Mutating a nanobody against a fungal Pop8-like protein

The target was a protein from the mushroom family Agaricaceae that contains a domain resembling Pop8, a subunit of ribonucleases P and MRP. Its binding site combined helices, strands and loops, with a largely hydrophobic surface and some charged side chains.

Target sequence: MYHYLRLRMFPPNKEALAVRKSISNALLQASGLSAERIFIDMLAIAGSGEECVLRVRSEDAPMVSTALISWEDGGKFSLVKESPFLPSLLAEPFLSGN

Starting nanobody: QVQLQESGGGLVQAGGSLRLSCAASGRTSNILYMGWFRKAPGKEREFVAAIELSSGSIYYADSVKGRFAFSRDNAKNTVYLQMNSLKPEDTAVYYCVALQLVPISPRFPLLIIYWGQGTQVTVSS

Here is the predicted structure of the unmutated complex.
Amino acid sequence: MYHYLRLRMFPPNKEALAVRKSISNALLQASGLSAERIFIDMLAIAGSGEECVLRVRSEDAPMVSTALISWEDGGKFSLVKESPFLPSLLAEPFLSGN
Amino acid sequence: QVQLQESGGGLVQAGGSLRLSCAASGRTSNILYMGWFRKAPGKEREFVAAIELSSGSIYYADSVKGRFAFSRDNAKNTVYLQMNSLKPEDTAVYYCVALQLVPISPRFPLLIIYWGQGTQVTVSS
């Protein structure tokens, strides 16, 4: 059903719209116009801007993670952890920002 | 907007049991998960157990699986953690948590984490 991706961002970025734009651009680079059919919910950005948490459909998770880790223009992403169960994914820094 | 009220902590000898409870009040719509994290001295806060409220699915950290049992009552606003076969390593402040999504826009649901004040669990050997 859903899959959750915890991503590290280099450099850190606290601006949600900018992070969303980078994600959209990465998907467009990887998959062209078919990327527009991939639903991504951005659930959180850590207070430091070092990490974010995304929700995607389970079937899209491999493509989304691959597209993001391949993206290097204007910033980089790396996959910290993924899980079908959101609470188990949460750790510092997301806990300290609350 | 959501308040969490924990109870049930205390001092117990190794092998003993405690039951934690947590009641949510306030604007409780759109709560997706309720559960517990714990903070032991010298360690980061760690996930213990939680329920996804829509499905009733319950997940446990490996360190407590088989010893702790999660439940909720019919009111849906109160959850319980039955802690059995307690070990000194379970000593921590236990925090009730609720995860809510606030639909800011179709693709920007904001995750909000609510924390209780914590209840101390101390397991003596």
């Amino acid at each position: 059903m859903y899959h959750y991706l915890r991503l590290r961002m280099f450099p850190p970025n606290k601006e949600a719209l900018a992070v969303r734009k980078s994600i959209s651009n990465a998907l467009l680079q990887a998959s062209g116009l078919s990327a527009e059919r991939i639903f991504i919910d951005m659930l959180a950005i850590a207070g430091s801007g070092e990490e974010c948490v995304l929700r995607v459909r389970s079937e899209d998770a491999p493509m989304v993670s691959t597209a993001l880790i391949s993206w290097e223009d204007g910033g980089k992403f790396s996959l910290v952890k993924e899980s079908p169960f959101l609470p188990s994914l949460l750790a510092e820094p997301f806990l300290s920002g609350n | 907007q959501v308040q969490l009220q924990e109870s049930g902590g205390g001092l117990v000898q190794a092998g003993g049991s405690l039951r934690l409870s947590c009641a949510a009040s306030g604007r409780t719509s759109n709560i997706l998960y309720m559960g517990w994290f714990r903070k032991a001295p010298g360690k980061e806060r760690e996930f213990v157990a939680a329920i996804e409220l829509s499905s009733g699915s319950i997940y446990y950290a490996d360190s407590v699986k088989g010893r702790f049992a999660f439940s909720r009552d019919n009111a849906k606003n109160t959850v319980y953690l039955q802690m059995n076969s307690l070990k000194p390593e379970d000593t921590a402040v236990y925090y009730c948590v609720a995860l809510q999504l606030v639909p800011i826009s179709p693709r920007f649901p904001l995750l909000i984490i609510y924390w209780g004040q914590g209840t101390q669990v101390t397991v003596s050997s």

Numbering runs sequentially along each chain, without an antibody scheme. All structures were predicted and all binding outcomes were inferred from them, with nothing measured.

Initially, the nanobody's Y33, F47, A50, Y59 and L99 gathered around the target's F85, L86 and P87. Framework residues covered the target's L90, E92 and L95, while the CDR3 loop reached its R20, D41 and L43. Each trial mutated the baseline, meaning the best design up to that point.

Trial 1. The predicted verdict on Y33F, L101R and P109Y was greatly reduced binding. In the baseline, Y33 in CDR1 had rested on the target's F85, L86 and P87. In CDR3, L101 had grazed the target's L43 and R55, and P109 had met its D41 and L43. The variant could not be placed reliably. An arginine near the target's R55 might have been repelled, but no single mutation could be blamed.

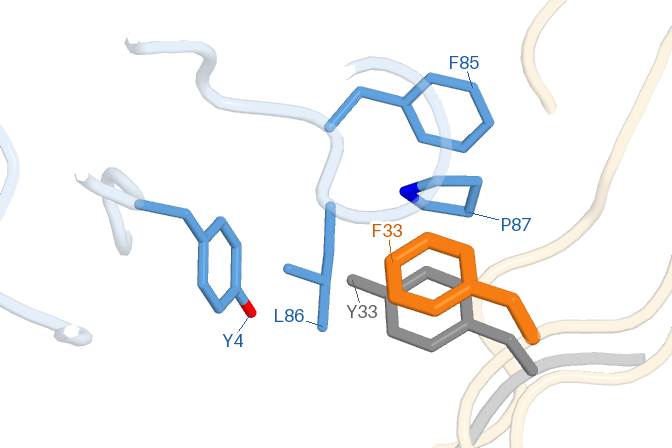
Y33F beside the target's Y4, F85, L86 and P87, with the old side chain gray, the new one orange and target residues blue. These views use one predicted model apiece and draw its polar contacts as dashes; the description keeps to bonds found in a majority of the models.

Trial 2. With P106L and P109G applied, predicted binding fell sharply. Of these CDR3 prolines, only P109 had held steady contacts, with the target's D41 and L43. No dependable complex emerged. Proline restricts the backbone, so losing both may have changed the loop's shape.

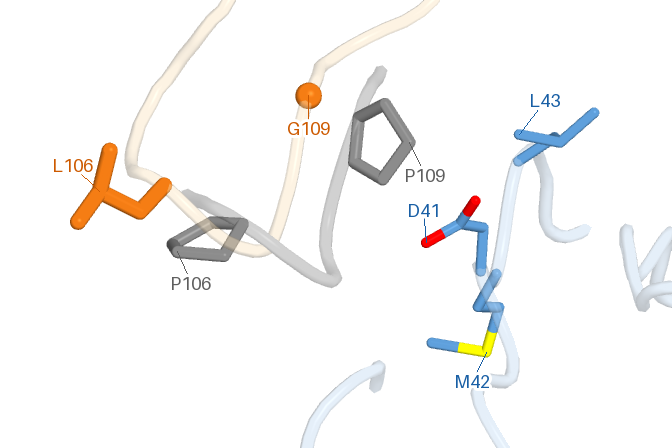
P109G and P106L near the target's D41, M42 and L43, with the variant laid onto the earlier pose.

Trial 3. The sequence containing Y59L, L99S and L101P was predicted to bind far more loosely. Y59 in CDR2 had leaned on the target's F85, L99 in CDR3 on its L86, P87 and L90, and L101 lightly on its L43 and R55. The new pose was uncertain. A small, polar serine might have left a hydrophobic patch uncovered, though either companion mutation could also have mattered.

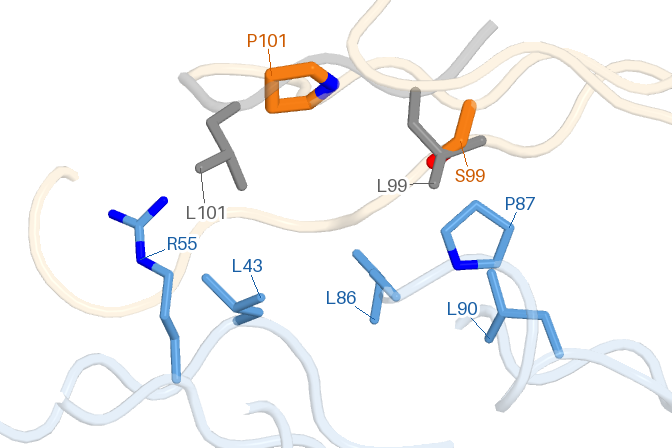
L99S and L101P with the target's L43, R55, L86, P87 and L90.

Trial 4. The S57T and L101K variant came out as a much poorer binder in the prediction. S57 in CDR2 had lacked any consistent contact, whereas L101 had bordered the target's L43 and R55. Without a trustworthy pose, the cause remained open, but lysine's positive charge seemed an awkward match for those neighbours.

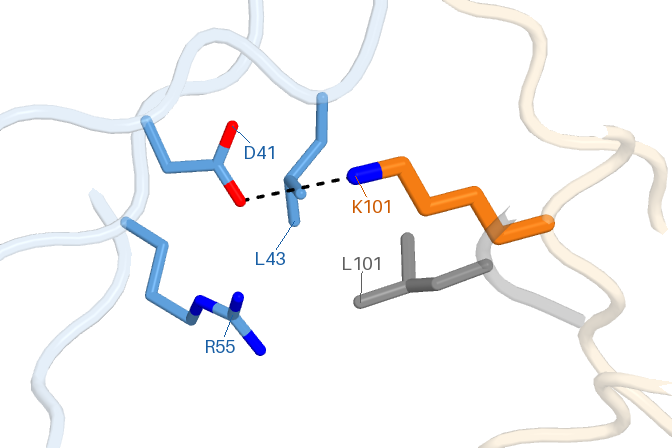
L101K beside the target's D41, L43 and R55.

Trial 5. For L101Q and P109K, the computed verdict was much weaker binding. Both mutations replaced nonpolar CDR3 residues near the target's L43, with a polar amide and a charged amine respectively. Lysine could in principle have paired with the target's D41, but there was no reliable structure to support that idea.

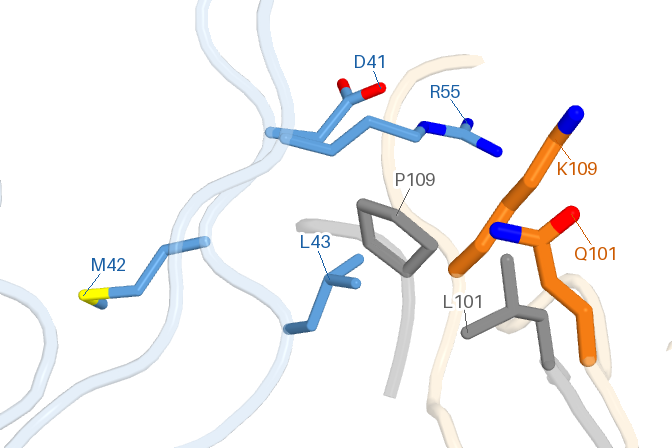
P109K and L101Q near the target's D41, M42, L43 and R55, with the variant laid onto the earlier pose.

Trial 6. With A50Y and P109R in place, binding was expected to drop steeply. A50 in CDR2 had fitted against the target's F85 and P87, and P109 against its D41 and L43. The variant found no convincing pose. Tyrosine may have crowded a space suited to alanine, although its effect could not be separated from the arginine's.

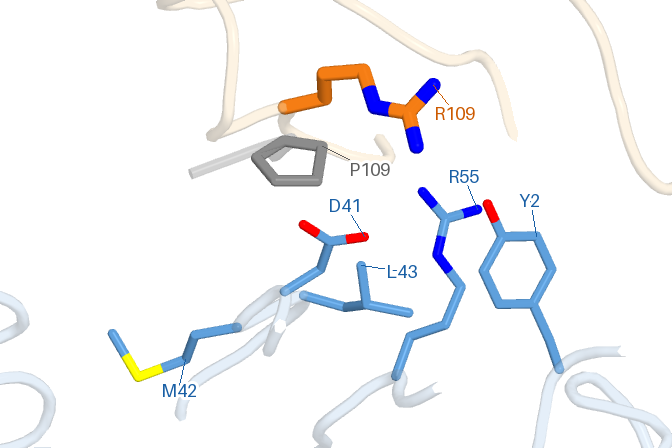
P109R near the target's Y2, D41, M42, L43 and R55, with the variant laid onto the earlier pose.

Trial 7. The sequence containing Y59H bound more tightly in the prediction. This CDR2 position lay against the target's F85 both before and after. Histidine kept a flat ring there in a smaller, more polar form, but the unchanged contact did not explain the gain. Y59H joined the baseline.

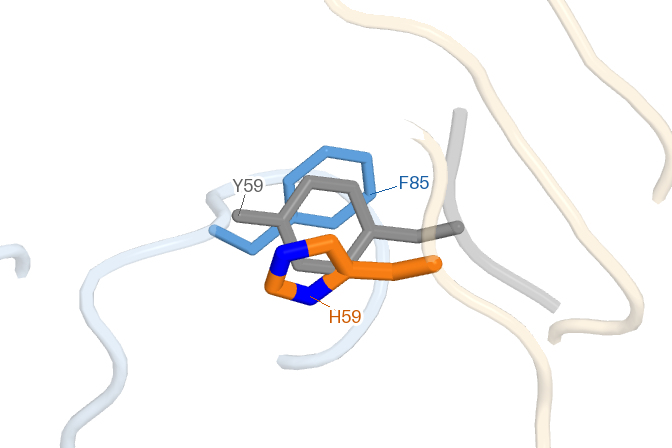
Y59H beside the target's F85.

Trial 8. The L99F variant was predicted to be an impaired binder. Phenylalanine met the same target residues as leucine had: L86, P87 and L90. Since both side chains are hydrophobic, the likely difference was shape, with the broad, rigid ring fitting less comfortably. The baseline kept L99.

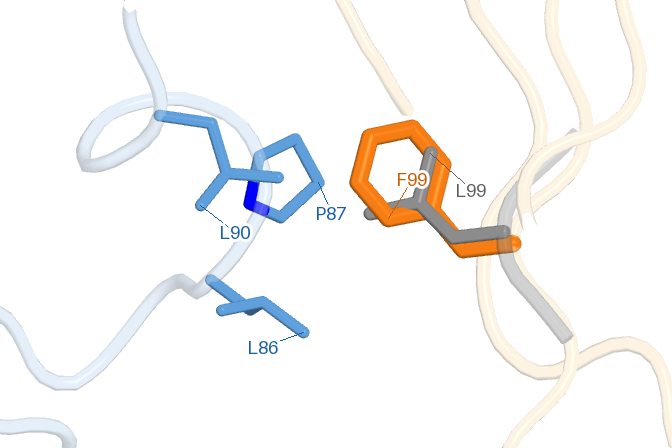
L99F with the target's L86, P87 and L90.

Trial 9. The modelled verdict on S57P, F108L and L111I was a large loss of binding. Position 57 only brushed the target's F85 either way. In CDR3, F108 had packed against the target's M42, but leucine merely skimmed M42 and R20. I111 kept the backbone hydrogen bond and packing with the target's L43 while losing its L86 and L90. Isoleucine branches closer to the backbone than leucine, which may have limited its reach, though the trial did not isolate it.

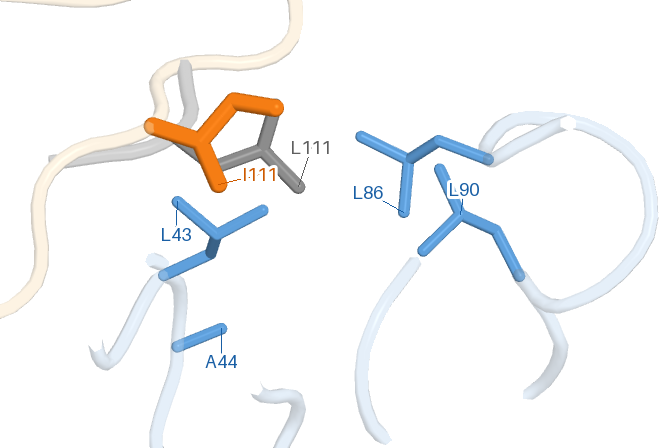
L111I with the target's L43, A44, L86 and L90.

Trial 10. With Y33F and L101F applied, predicted binding was enhanced. F33 retained the target's F85, L86 and P87 and added Y4, while F101 lay on its L43 as leucine had. Further along CDR3, the backbones of P106 and F108 gained hydrogen bonds to the target's R20, and R107 moved away from that like charge and met the target's L17. The nanobody's R45 lost its salt bridge to the target's E92 and a hydrogen bond to L95.

Nonpolar rings plausibly suited this surface, but the credit could not be divided. Both mutations were carried forward, which also showed that Y33F was tolerable in different company from trial 1.

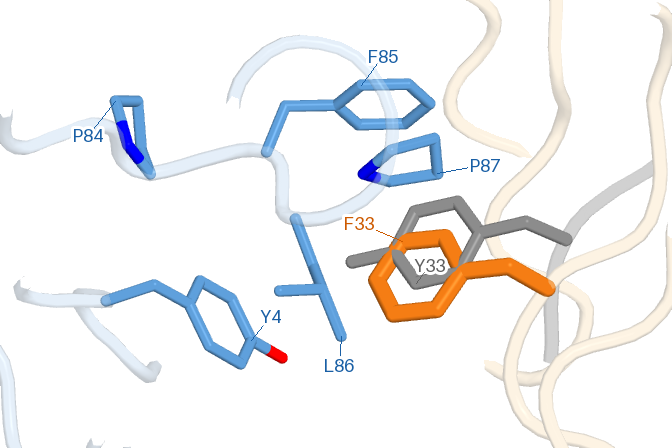
Y33F with the target's Y4, P84, F85, L86 and P87.

Trial 11. The sequence containing P106L was expected to bind much more loosely. The backbone of P106 had hydrogen-bonded to the target's R20, whereas leucine made no lasting contact. The nanobody's L110 also lost the target's M42, and framework residues F37 and W115 lost its L95. Such scattered losses suggested that proline helped shape CDR3 and seat the whole binder, so it stayed.

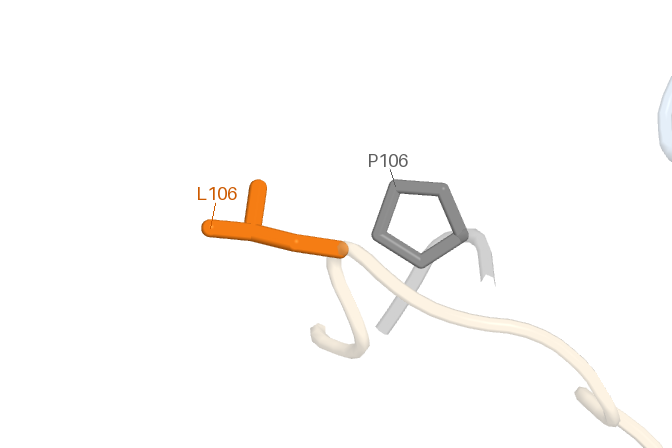
P106L with the old binder laid onto the new pose and no target residue near enough to draw.

Trial 12. The E52D, F108N and P109H variant was a predicted improvement. In CDR2, E52 had only grazed the target's Y4 and F85, while the shorter D52 settled against F85. N108 hydrogen-bonded to the target's R20, previously held through the backbone of F108. H109 traded proline's packing on the target's M42, A44 and I45 for hydrogen bonds to D41 and R55, including a backbone bond to D41.

The nanobody's F101 also gained the target's Y4, R55 and L86, while P106, R107 and L110 lost their respective contacts with R20, L17 and D41. Histidine can both donate and accept hydrogen bonds, which may have suited its oppositely charged partners. All three mutations entered the baseline together.

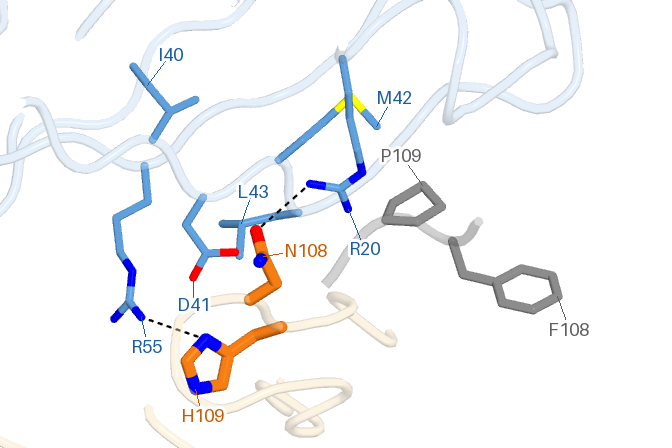
P109H and F108N with the target's R20, I40, D41, M42, L43 and R55, the old binder laid onto the new pose.

Trial 13. The computed verdict on L32I, L99M and N108Y was sharply reduced binding. In CDR1, I32 lost leucine's faint contact with the target's R55. M99 held the target's P87 and L90 but not L86. Y108 gave up the hydrogen bond to the target's R20, instead meeting A16 and M42 and bonding through its backbone to D41. The new contacts apparently did not repay the combined losses.

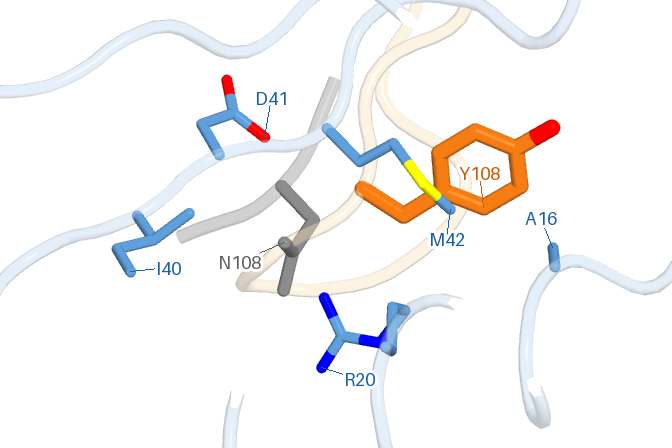
N108Y with the target's A16, R20, I40, D41 and M42.

Trial 14. With L32S and R107H applied, binding was predicted to weaken. S32 no longer reached the target's R55. In CDR3, R107 had lain against the target's F39, but histidine only skirted F39, I40 and D41. N108 and L111 gained packing on the target's R20 and L90 respectively, yet the baseline remained ahead. Either shorter side chain could have been responsible.

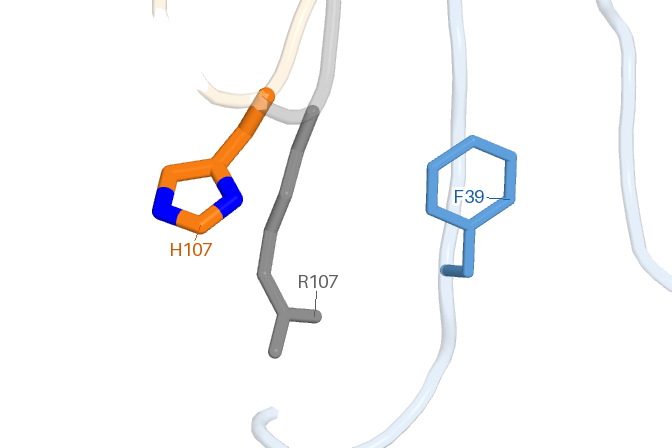
R107H beside the target's F39.

Trial 15. The sequence containing F101Y bound far more loosely in the prediction. Phenylalanine had nestled among the target's Y4, L43, R55 and L86. Tyrosine kept the last three and hydrogen-bonded to Y4, but the nanobody's H109 lost its bond to the target's R55. The added hydroxyl may have been costly to bury or may have disturbed the neighbouring bonds. F101 was retained.

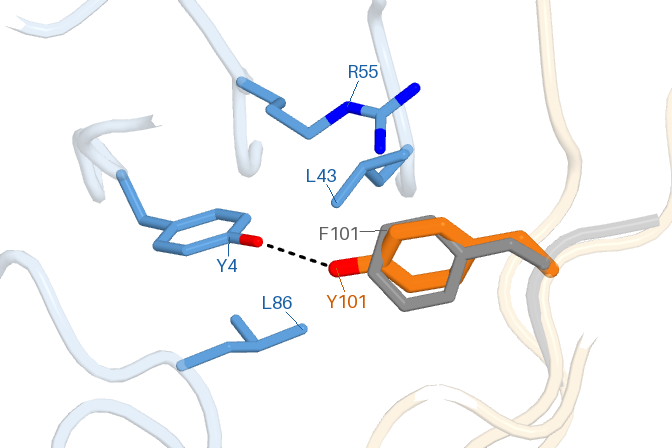
F101Y with the target's Y4, L43, R55 and L86.

Trial 16. The F33D, A50K and L99P variant was modelled as a severely impaired binder. All three original residues had touched the target's P87 and its hydrophobic neighbours, and no credible pose remained. Introducing two charges and a backbone-restricting proline probably disrupted this cluster, though their separate costs were unknown.

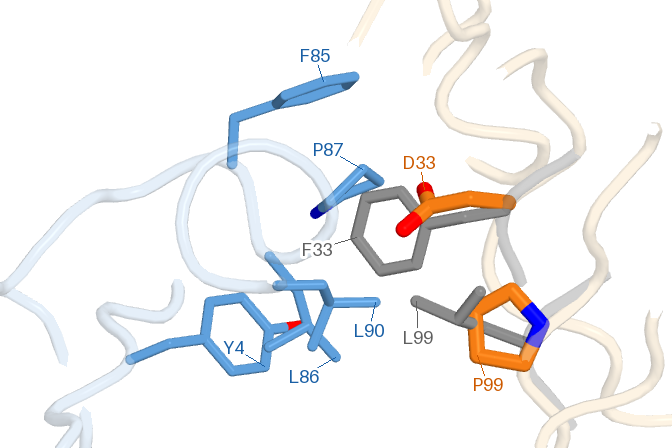
F33D and L99P near the target's Y4, F85, L86, P87 and L90, with the variant laid onto the earlier pose.

Trial 17. For F101Q, the predicted verdict was greatly reduced binding. Glutamine replaced the ring's packing against the target's Y4, L43, R55 and L86 with a hydrogen bond to the L43 backbone, and the binder shifted. Its D52 and S54 gained bonds to the target's Y4 and R55, and R107 met L17. However, F47 and A50 lost the target's P87, and N108 lost its bond to R20. Polar contacts seemed a poor substitute for hydrophobic bulk here.

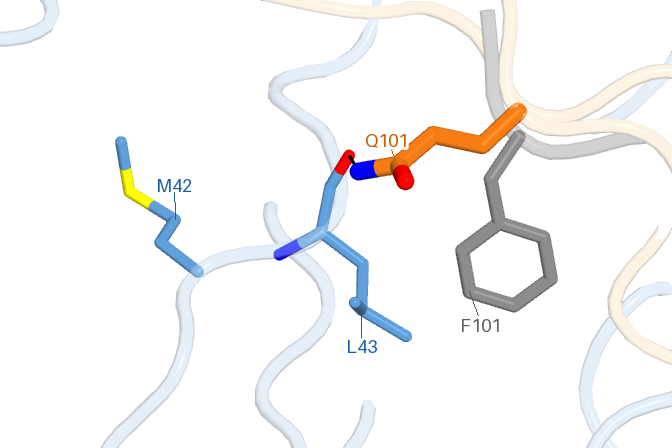
F101Q near the target's M42 and L43, with the old binder laid onto the new pose.

The best design overall came from trial 12 and carried Y33F, E52D, Y59H, L101F, F108N and P109H. Its interface was confidently modelled, and its predicted binding was far better than the starting nanobody's.

Final nanobody: QVQLQESGGGLVQAGGSLRLSCAASGRTSNILFMGWFRKAPGKEREFVAAIDLSSGSIHYADSVKGRFAFSRDNAKNTVYLQMNSLKPEDTAVYYCVALQFVPISPRNHLLIIYWGQGTQVTVSS

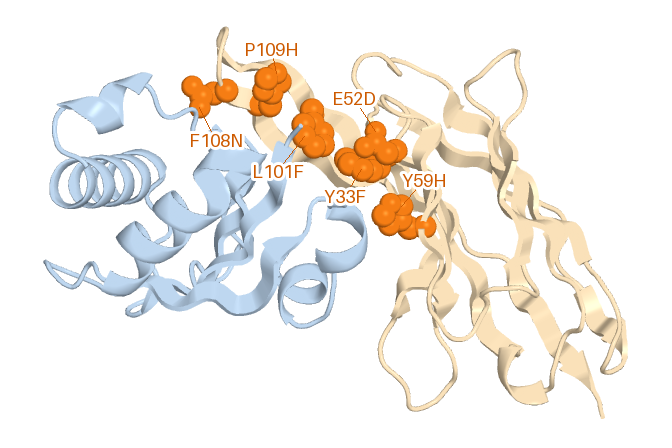
The final complex, with the target pale blue, the binder pale orange and side chains that differ from the start shown as orange spheres.

The predictions favored close hydrophobic cover of the target's F85, L86, P87 and L90, supplied by the nanobody's F33, F47, A50 and L99, with D52 and H59 also against F85. Leucine outdid phenylalanine at binder position 99. Position 101 favored a nonpolar ring among the target's Y4, L43, R55 and L86, where even an added hydroxyl was costly. Framework residues F37, R45 and W115 covered the target's L95, and R45 paired with its E92.

At the site's charged residues, the predictions favored hydrogen-bonding partners in CDR3: N108 for the target's R20, and H109 for its D41 and R55, although these arrived together. L111 added a backbone bond to the target's L43, and proline at binder position 106 seemed to support the loop. The clearest changes to avoid were polar groups at binder position 101, phenylalanine at 99 and leucine at 106. Charged or bulky replacements at 50 also looked unfavorable, but were only tried alongside other mutations.